# Substitutions in a minibinder against the bacterial UPF0102 protein D9O50_07870

Target sequence: MTECNDGGGAGSARRTSTARQVAGDGAEDRALAYLQQQGLRLCTRNFRCKAGEIDLIMNERVNAHDTLVFIEVRKRSSMRYGGAAGSVTPAKQARLIRAAHWYLARYRTMPPCRFDVIAFEREEMSWLKNAFAAA

Starting binder sequence: MSPRIRELLDRAKEHAREKGMTRILRALEEAEREGRPALPVYLIKARSFQDEVDPEVWRLFQRMWRELR

Folding the sequences together gives this model.
């Protein structure tokens, strides 16, 4: 599976994020670093299309099996609504899946994939794997 | 929805029902209700559940995907 070929911007994203670090968004950088430490490989960052945007697209390789992981990074008033994962409404889930479709259309055979959430609640970070299936 | 896609969808629903893949079956039924333009979205949603998917259901998903992606 060659999903990470489209992720050739990882080093470029880090270099360009110097200016964005001055602008003050560290949550996505922290999520990326954490997931890379967990063994995931970056394919594409800040994927944008007409249907929306996906914060991180990464590849998880377990026992020679690759899974394409679409990641939403959340840092909002989630404490008021039962946590960051609980704030991903069906409408937002559908939007993320539609954006994932734009990315996935390049594959003749749909690769194994899932949707994860990295949630920040004050100082704590949580990784919610397969977050849309918990419903 | 083309007759081929309808047939593939019907077969996938039948296998999902037989195998007790309730979330997969529900996603396929929702796709059917919303129509052809929504089907690729629901195929992705169903696949992303990471449930154990019957090989025949997965094969049928891939055939639909190739035509609709």
């Amino acid at each position: 599976m060659t999903e990470c070929n489209d992720g050739g911007g990882a080093g470029s994203a880090r270099r360009t994020s110097t200016a964005r670090q001055v602008a003050g968004d560290g949550a996505e950088d922290r999520a990326l670093a954490y997931l890379q430490q967990q063994g995931l490989r970056l394919c594409t960052r800040n994927f944008r299309c007409k249907a929306g945007e996906i914060d991180l697209i990464m590849n998880e390789r377990v026992n020679a099996h690759d899974t394409l992981v679409f990641i939403e990074v959340r840092k909002r008033s989630s404490m008021r609504y039962g946590g960051a994962a609980g704030s991903v409404t069906p409408a937002k889930q559908a939007r993320l899946i539609r954006a994932a479709h734009w990315y996935l259309a390049r594959y003749r055979t749909m690769p194994p994939c899932r949707f994860d959430v990295i949630a920040f609640e004050r100082e704590e970070m949580s990784w919610l794997k397969n977050a849309f299936a918990a419903a | 929805m083309s007759p081929r896609i309808r047939e593939l969808l019907d077969r996938a629903k039948e296998h999902a029902r037989e195998k007790g893949m309730t979330r997969i079956l529900r996603a396929l039924e929702e796709a059917e209700r919303e129509g052809r333009p929504a089907l690729p979205v629901y195929l992705i949603k169903a696949r992303s559940f990471q449930d154990e998917v019957d090989p025949e259901v997965w094969r049928l998903f891939q055939r639909m995907w190739r035509e609709l992606r």

All structures and binding changes described here are computational predictions, not experimental observations.

## Variant 1

Pro40Ala + Leu43Met + Arg69Gln is expected to be a much weaker binder than the starting design. Originally, binder Pro40 rests against target His101, Leu43 grazes target Met110, and Arg69 hydrogen-bonds to the target's Ala105 backbone while touching Tyr107 and Arg108. The variant has no reliable modelled pose, so the cause is unresolved.

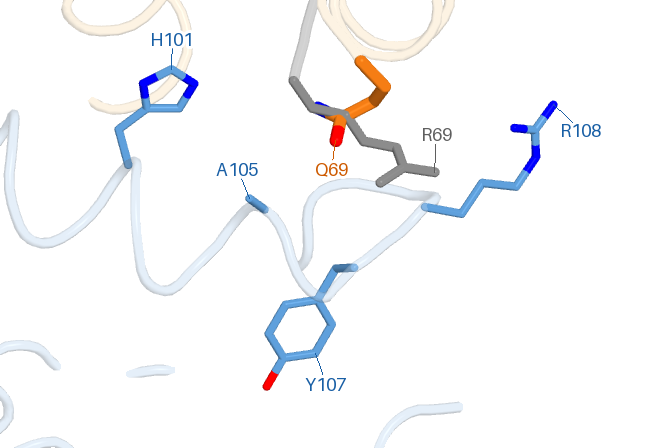
Arg69Gln near target His101, Ala105, Tyr107 and Arg108, with the old side chain gray, the new one orange and target residues blue. In every panel, a dashed line is a polar contact in that particular model; the description keeps to bonds found in a majority of the models.

## Variant 2

Ile44Arg + Arg47Gln + Gln62Glu is also predicted to bind much more weakly. In the starting design, all three binder residues touch target Met110, and Ile44 also meets target Ile97, His101, Leu104 and Phe115. No dependable complex emerges, plausibly because a charged arginine is costly to bury in this largely nonpolar patch.

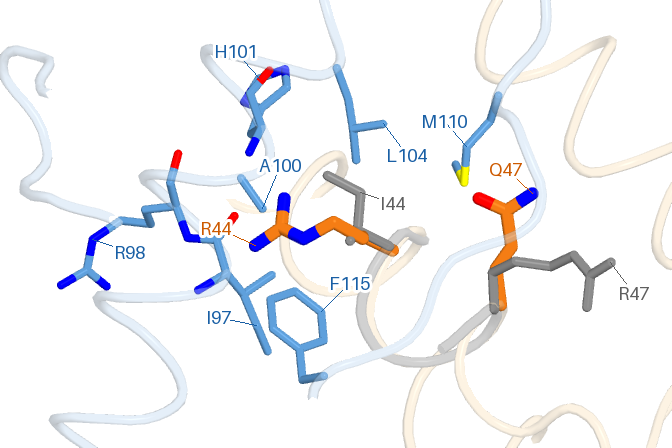
Ile44Arg + Arg47Gln overlaid on the earlier pose, near target Ile97, Leu104, Met110 and Phe115.

## Variant 3

A much weaker binder is expected from Ile44Val + Phe49Val + Arg69Glu. The smaller Val44 keeps target Met110 and Phe115 but loses Ile97, His101 and Leu104. Val49 gives up target Asn130 and Ala133, Glu69 finds no steady partner, and the binder shifts. These losses probably outweigh the contacts gained elsewhere.

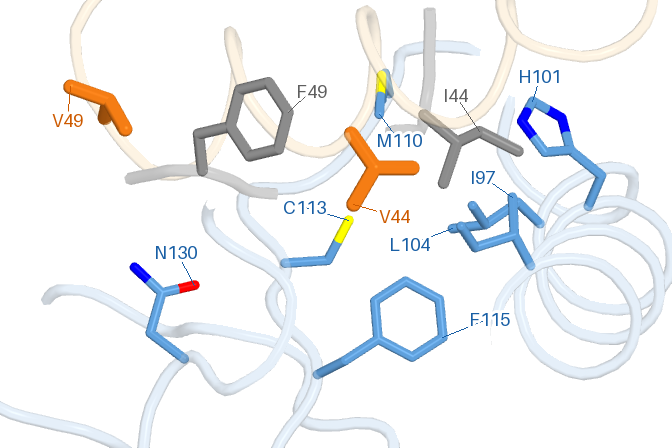
Ile44Val + Phe49Val near target Ile97, Met110, Phe115 and Asn130.

## Variant 4

Leu43Ile + Arg47Leu + Phe49Asp is expected to bind far more weakly. The original Arg47 lies against target Met110, and Phe49 against target Ala133. Aspartate replaces an aromatic surface with a charge, which may be unfavorable here, but the variant's placement is too uncertain to tell.

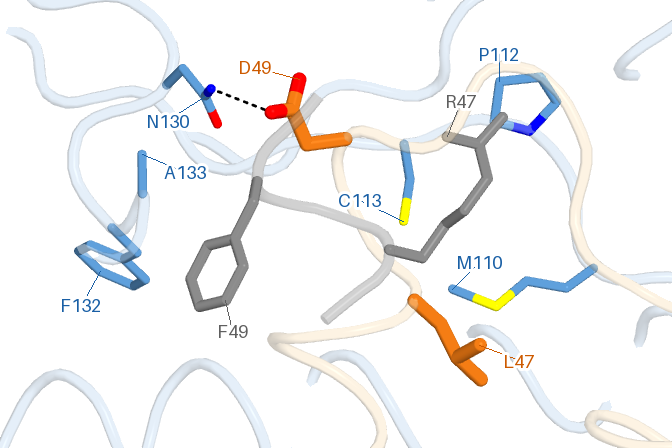
Arg47Leu + Phe49Asp near target Met110, Asn130, Phe132 and Ala133.

## Variant 5

With Ser48Val + Phe49Tyr + Trp65Ser, predicted binding is much weaker. Binder Ser48 originally sits against target Cys113 and Phe115, while Trp65 covers target His101, Leu104, Thr109 and Met110 and hydrogen-bonds to the Tyr107 backbone. Serine cannot replace that broad ring, a likely contributor, although no reliable pose confirms it.

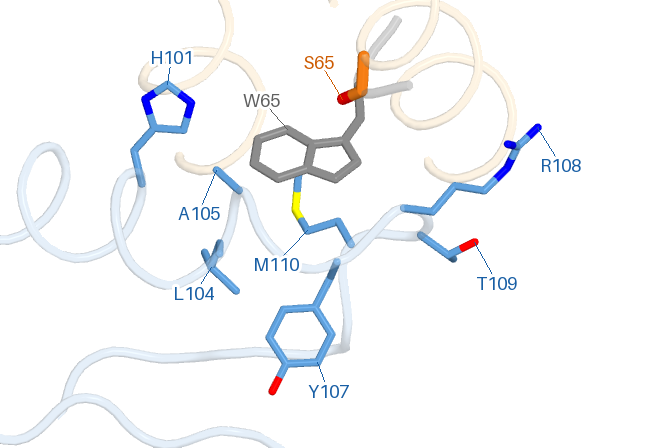
Trp65Ser overlaid on the earlier pose, near target His101, Leu104, Tyr107 and Met110.

## Variant 6

Val41Leu + Arg47Met + Arg69Gln is expected to be a stronger binder and becomes the current lead. The longer Leu41 retains target Ile97 and Arg98 and also reaches His101. Met47 keeps the contact with target Met110 without a charge, although binder Ile44 loses it. Gln69 hydrogen-bonds to the target backbone at Tyr107 instead of Ala105. Better nonpolar packing may explain the gain, but no substitution is isolated.

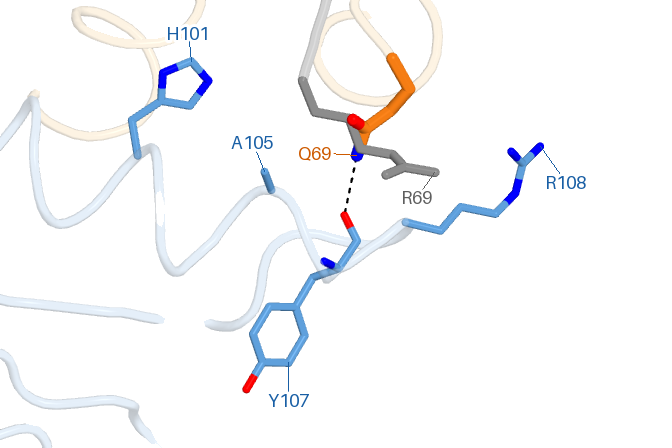
Arg69Gln near target His101, Ala105, Tyr107 and Arg108.

## Variant 7

Val57Leu + Gln69Arg is expected to be a weaker binder than the current lead. Binder position 57 has no steady target contact before or after, and Arg69 keeps the bond to target Tyr107. Elsewhere, binder Gln50 and Trp65 lose their hydrogen bonds to the target backbone, which may outweigh some new packing.

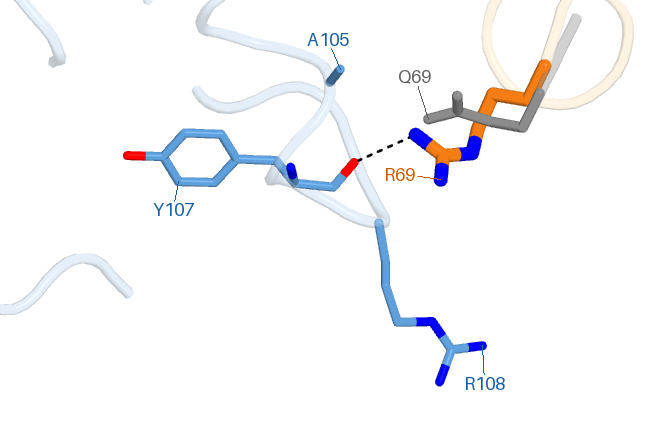
Gln69Arg near target Ala105, Tyr107 and Arg108.

## Variant 8

For Arg33Lys + Leu43Ile + Gln50Arg, the prediction is a much weaker binder. Binder positions 33 and 43 make little or no target contact, while position 50 trades a hydrogen bond to the target's Cys113 backbone for one to Thr67. A positive charge near target Arg114 may be unfavorable, but the contacts alone do not explain so large a loss.

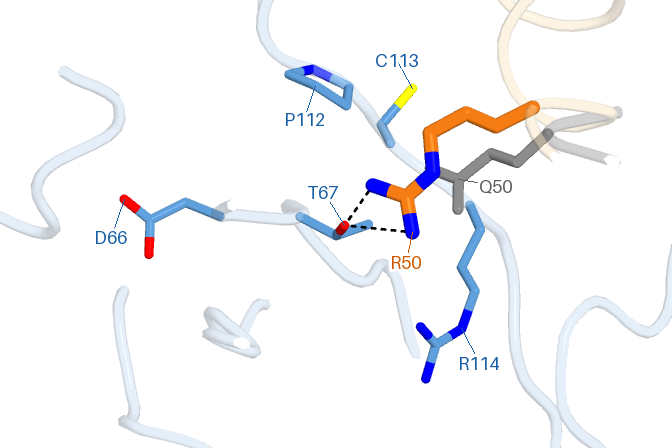
Gln50Arg near target Thr67, Cys113 and Arg114.

## Variant 9

Met21Lys + Arg26Lys + Gln62Asn is predicted to bind more strongly, and all three substitutions are carried forward. Neither lysine steadily touches the target. The shorter Asn62 preserves the hydrogen bond to the target's Met110 backbone and rests against Thr109. Binder Met47 gains target Pro112 and Cys113, while Gln50 exchanges its bond to target Cys113 for contact with Pro112. A closer fit along this stretch is a possible explanation.

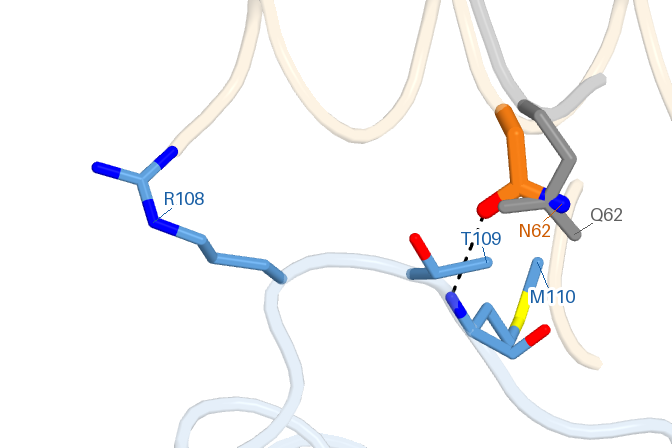
Gln62Asn near target Arg108, Thr109 and Met110.

## Variant 10

Leu43Ile + Trp58Asp is expected to be a much weaker binder. Binder Trp58 lies against target Thr109, whereas neither new residue holds a steady contact. The pose shifts, and binder Met47 loses target Pro112 and Cys113. An aromatic ring at 58 may help seat the binder, though Leu43Ile could also contribute.

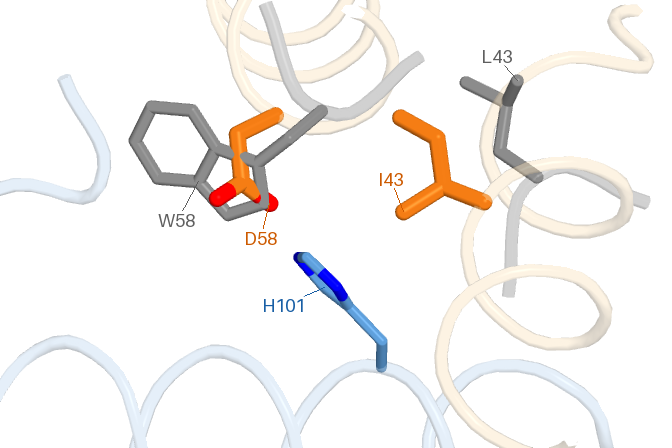
Trp58Asp + Leu43Ile with target His101, the old binder overlaid on the new pose.

## Variant 11

A stronger binder is expected from Val57Leu + Trp58Phe, which becomes the current lead. Phe58 meets target Pro112, whereas tryptophan touches Thr109, and Leu57 has no steady target partner. Binder Ile44 and Asn62 gain packing against target Met110, and Gln50 against target Arg114. The smaller ring may let its neighbors settle, although its effect is not separated from that of Leu57.

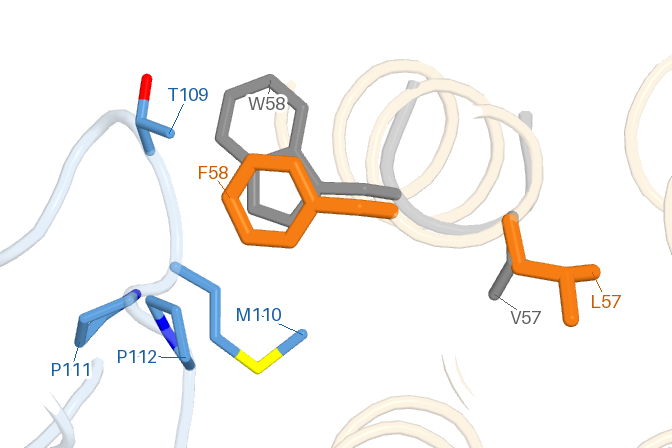
Trp58Phe + Val57Leu near target Thr109, Met110, Pro111 and Pro112.

## Variant 12

Leu41Asn + Gln50Ala + Asn62Gln is predicted to bind far more weakly. Asn41 hydrogen-bonds to target His101 but packs only against Ile97. Ala50 cannot make glutamine's bonds to target Thr67 and Arg114, and Gln62 keeps its bond to target Met110 but loses the packing there. Binder Ile44, Trp65 and Gln69 also lose contacts, suggesting a general loosening.

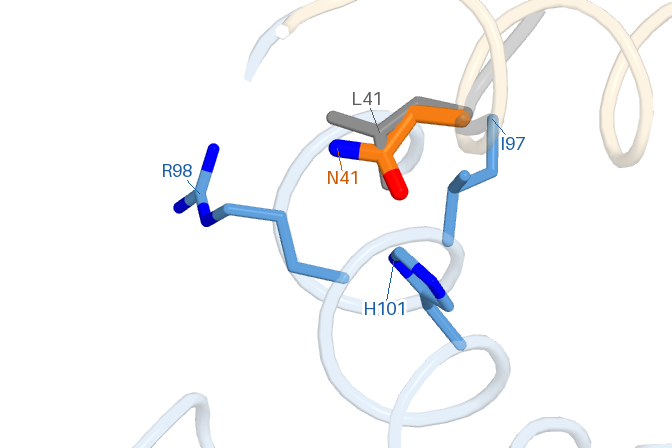
Leu41Asn near target Ile97, Arg98 and His101.

## Variant 13

Ser48Asn + Asn62Leu is expected to give a much weaker binder. Asparagine may be too large where binder Ser48 meets target Phe115, and leucine's side chain cannot reproduce the Asn62 hydrogen bond to the target's Met110 backbone. Without a trustworthy pose, both explanations are tentative.

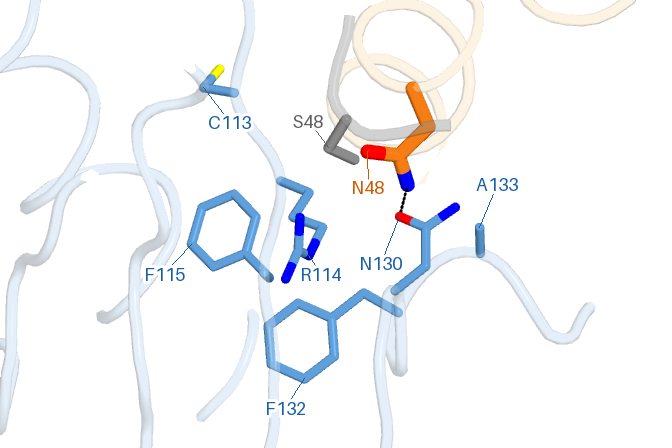
Ser48Asn near target Cys113, Phe115 and Asn130.

## Variant 14

Expected binding is much weaker with Asn62Glu + Trp65Tyr + Arg66Ala. In the current lead, these binder residues together hold the target loop from Tyr107 to Met110, with Arg66 against target Arg108. The variant cannot be placed reliably, perhaps because it disturbs both the packing and the hydrogen bonds along that loop.

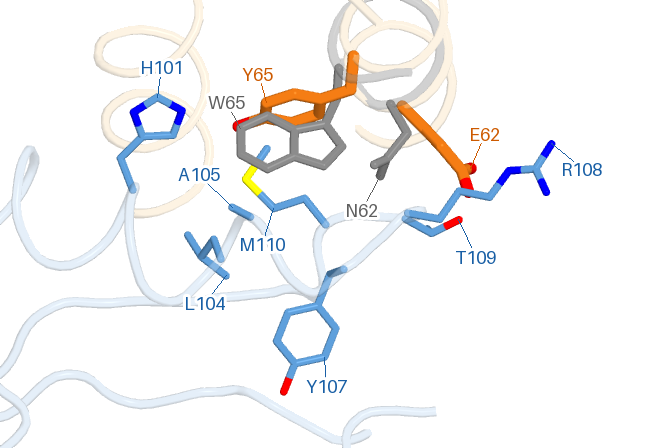
Trp65Tyr + Asn62Glu overlaid on the earlier pose, near target Leu104, Tyr107, Thr109 and Met110.

## Variant 15

Arg23Trp + Leu43Tyr + Asn62Phe is predicted to be a far weaker binder. Bulky rings replace binder Arg23, beside target Ala133, and Leu43 and Asn62, beside target Met110. Crowding and loss of the Asn62 hydrogen bond are plausible causes, but no convincing complex is obtained.

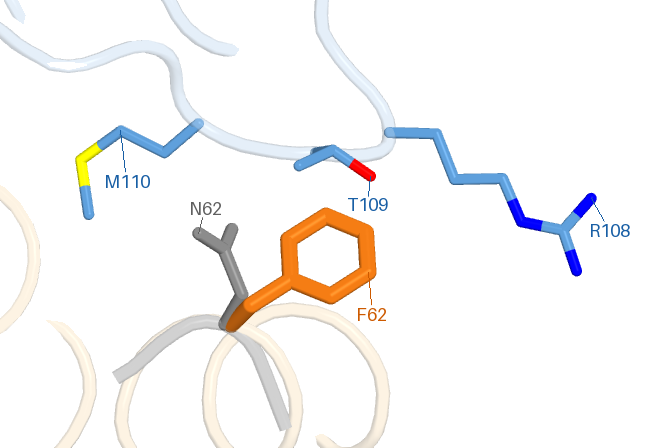
Asn62Phe overlaid on the earlier pose, near target Arg108, Thr109 and Met110.

## Variant 16

Leu41Lys + Ile44Lys + Met47Leu is expected to bind much more weakly. Binder Leu41 and Ile44 cover target Ile97 and His101, and Met47 covers target Met110, Pro112 and Cys113. The new pose is uncertain, but as in variant 2, charge on the nonpolar patch is a likely penalty.

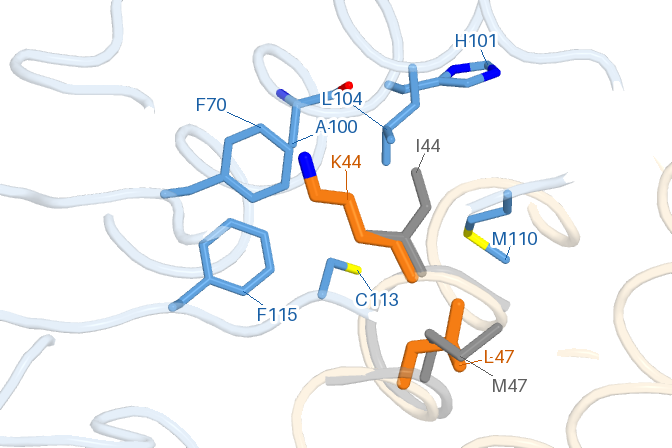
Ile44Lys + Met47Leu overlaid on the earlier pose, near target Leu104, Met110, Cys113 and Phe115.

## Variant 17

Arg23Lys + Leu41Phe + Gln50Ser is expected to be a comparable binder, and the current lead is retained. Lys23 still touches target Ala133, and Phe41 keeps target Ile97 and Arg98 while exchanging His101 for Ala94. Ser50 hydrogen-bonds to target Asn130 instead of Thr67 and Arg114. Gains and losses appear to balance.

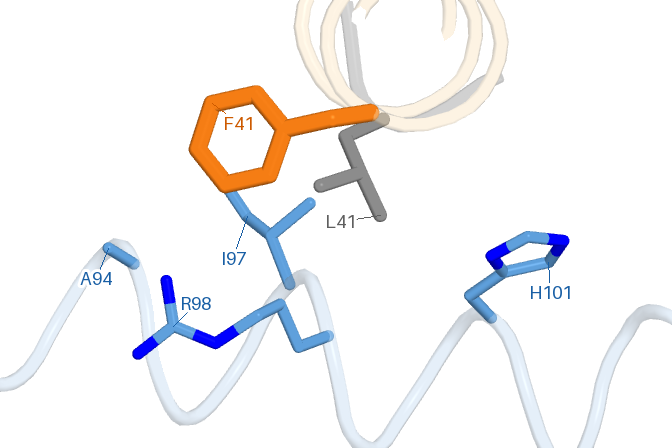
Leu41Phe near target Ala94, Ile97, Arg98 and His101.

## The resulting design and the target's preferences

Variant 11 is the best design overall and is expected to be a much stronger binder than the start. It carries Met21Lys + Arg26Lys + Val41Leu + Arg47Met + Val57Leu + Trp58Phe + Gln62Asn + Arg69Gln.

Final sequence: MSPRIRELLDRAKEHAREKGKTRILKALEEAEREGRPALPLYLIKAMSFQDEVDPELFRLFNRMWRELQ

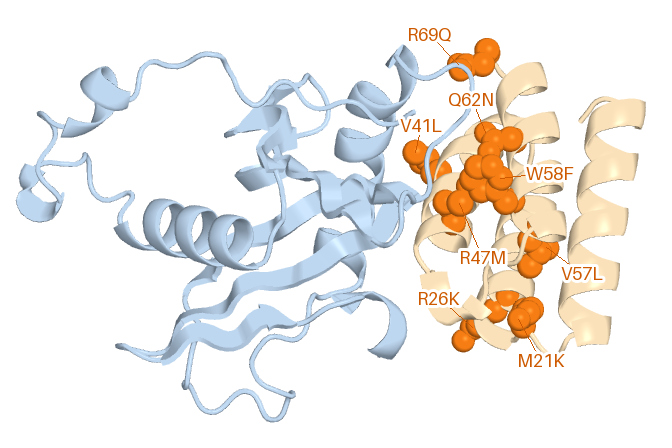
The final complex, with the target pale blue, the binder pale orange and side chains that differ from the start as orange spheres.

The predictions favor a nonpolar face on the binder's third helix. Leucine, or possibly phenylalanine, at 41 covers target Ile97; isoleucine at 44 spans the patch around target Leu104 and Phe115; and methionine at 47 lies along target Met110, Pro112 and Cys113. Beside these, they favor a small serine at 48, phenylalanine at 49 and a neutral hydrogen-bonding side chain at 50.

On the binder's fourth helix and tail, they favor phenylalanine at 58 against target Pro112, with Asn62, Trp65 and Gln69 hydrogen-bonding to the target backbone at Met110 and Tyr107. Trp65 also supplies broad packing.

Because every variant combines substitutions, these preferences remain inferences. The predictions argue against charge at binder positions 41, 44, 49, 50 and 58, added bulk at 48, nonpolar or acidic side chains at 62, and replacing Ile44 or Trp65.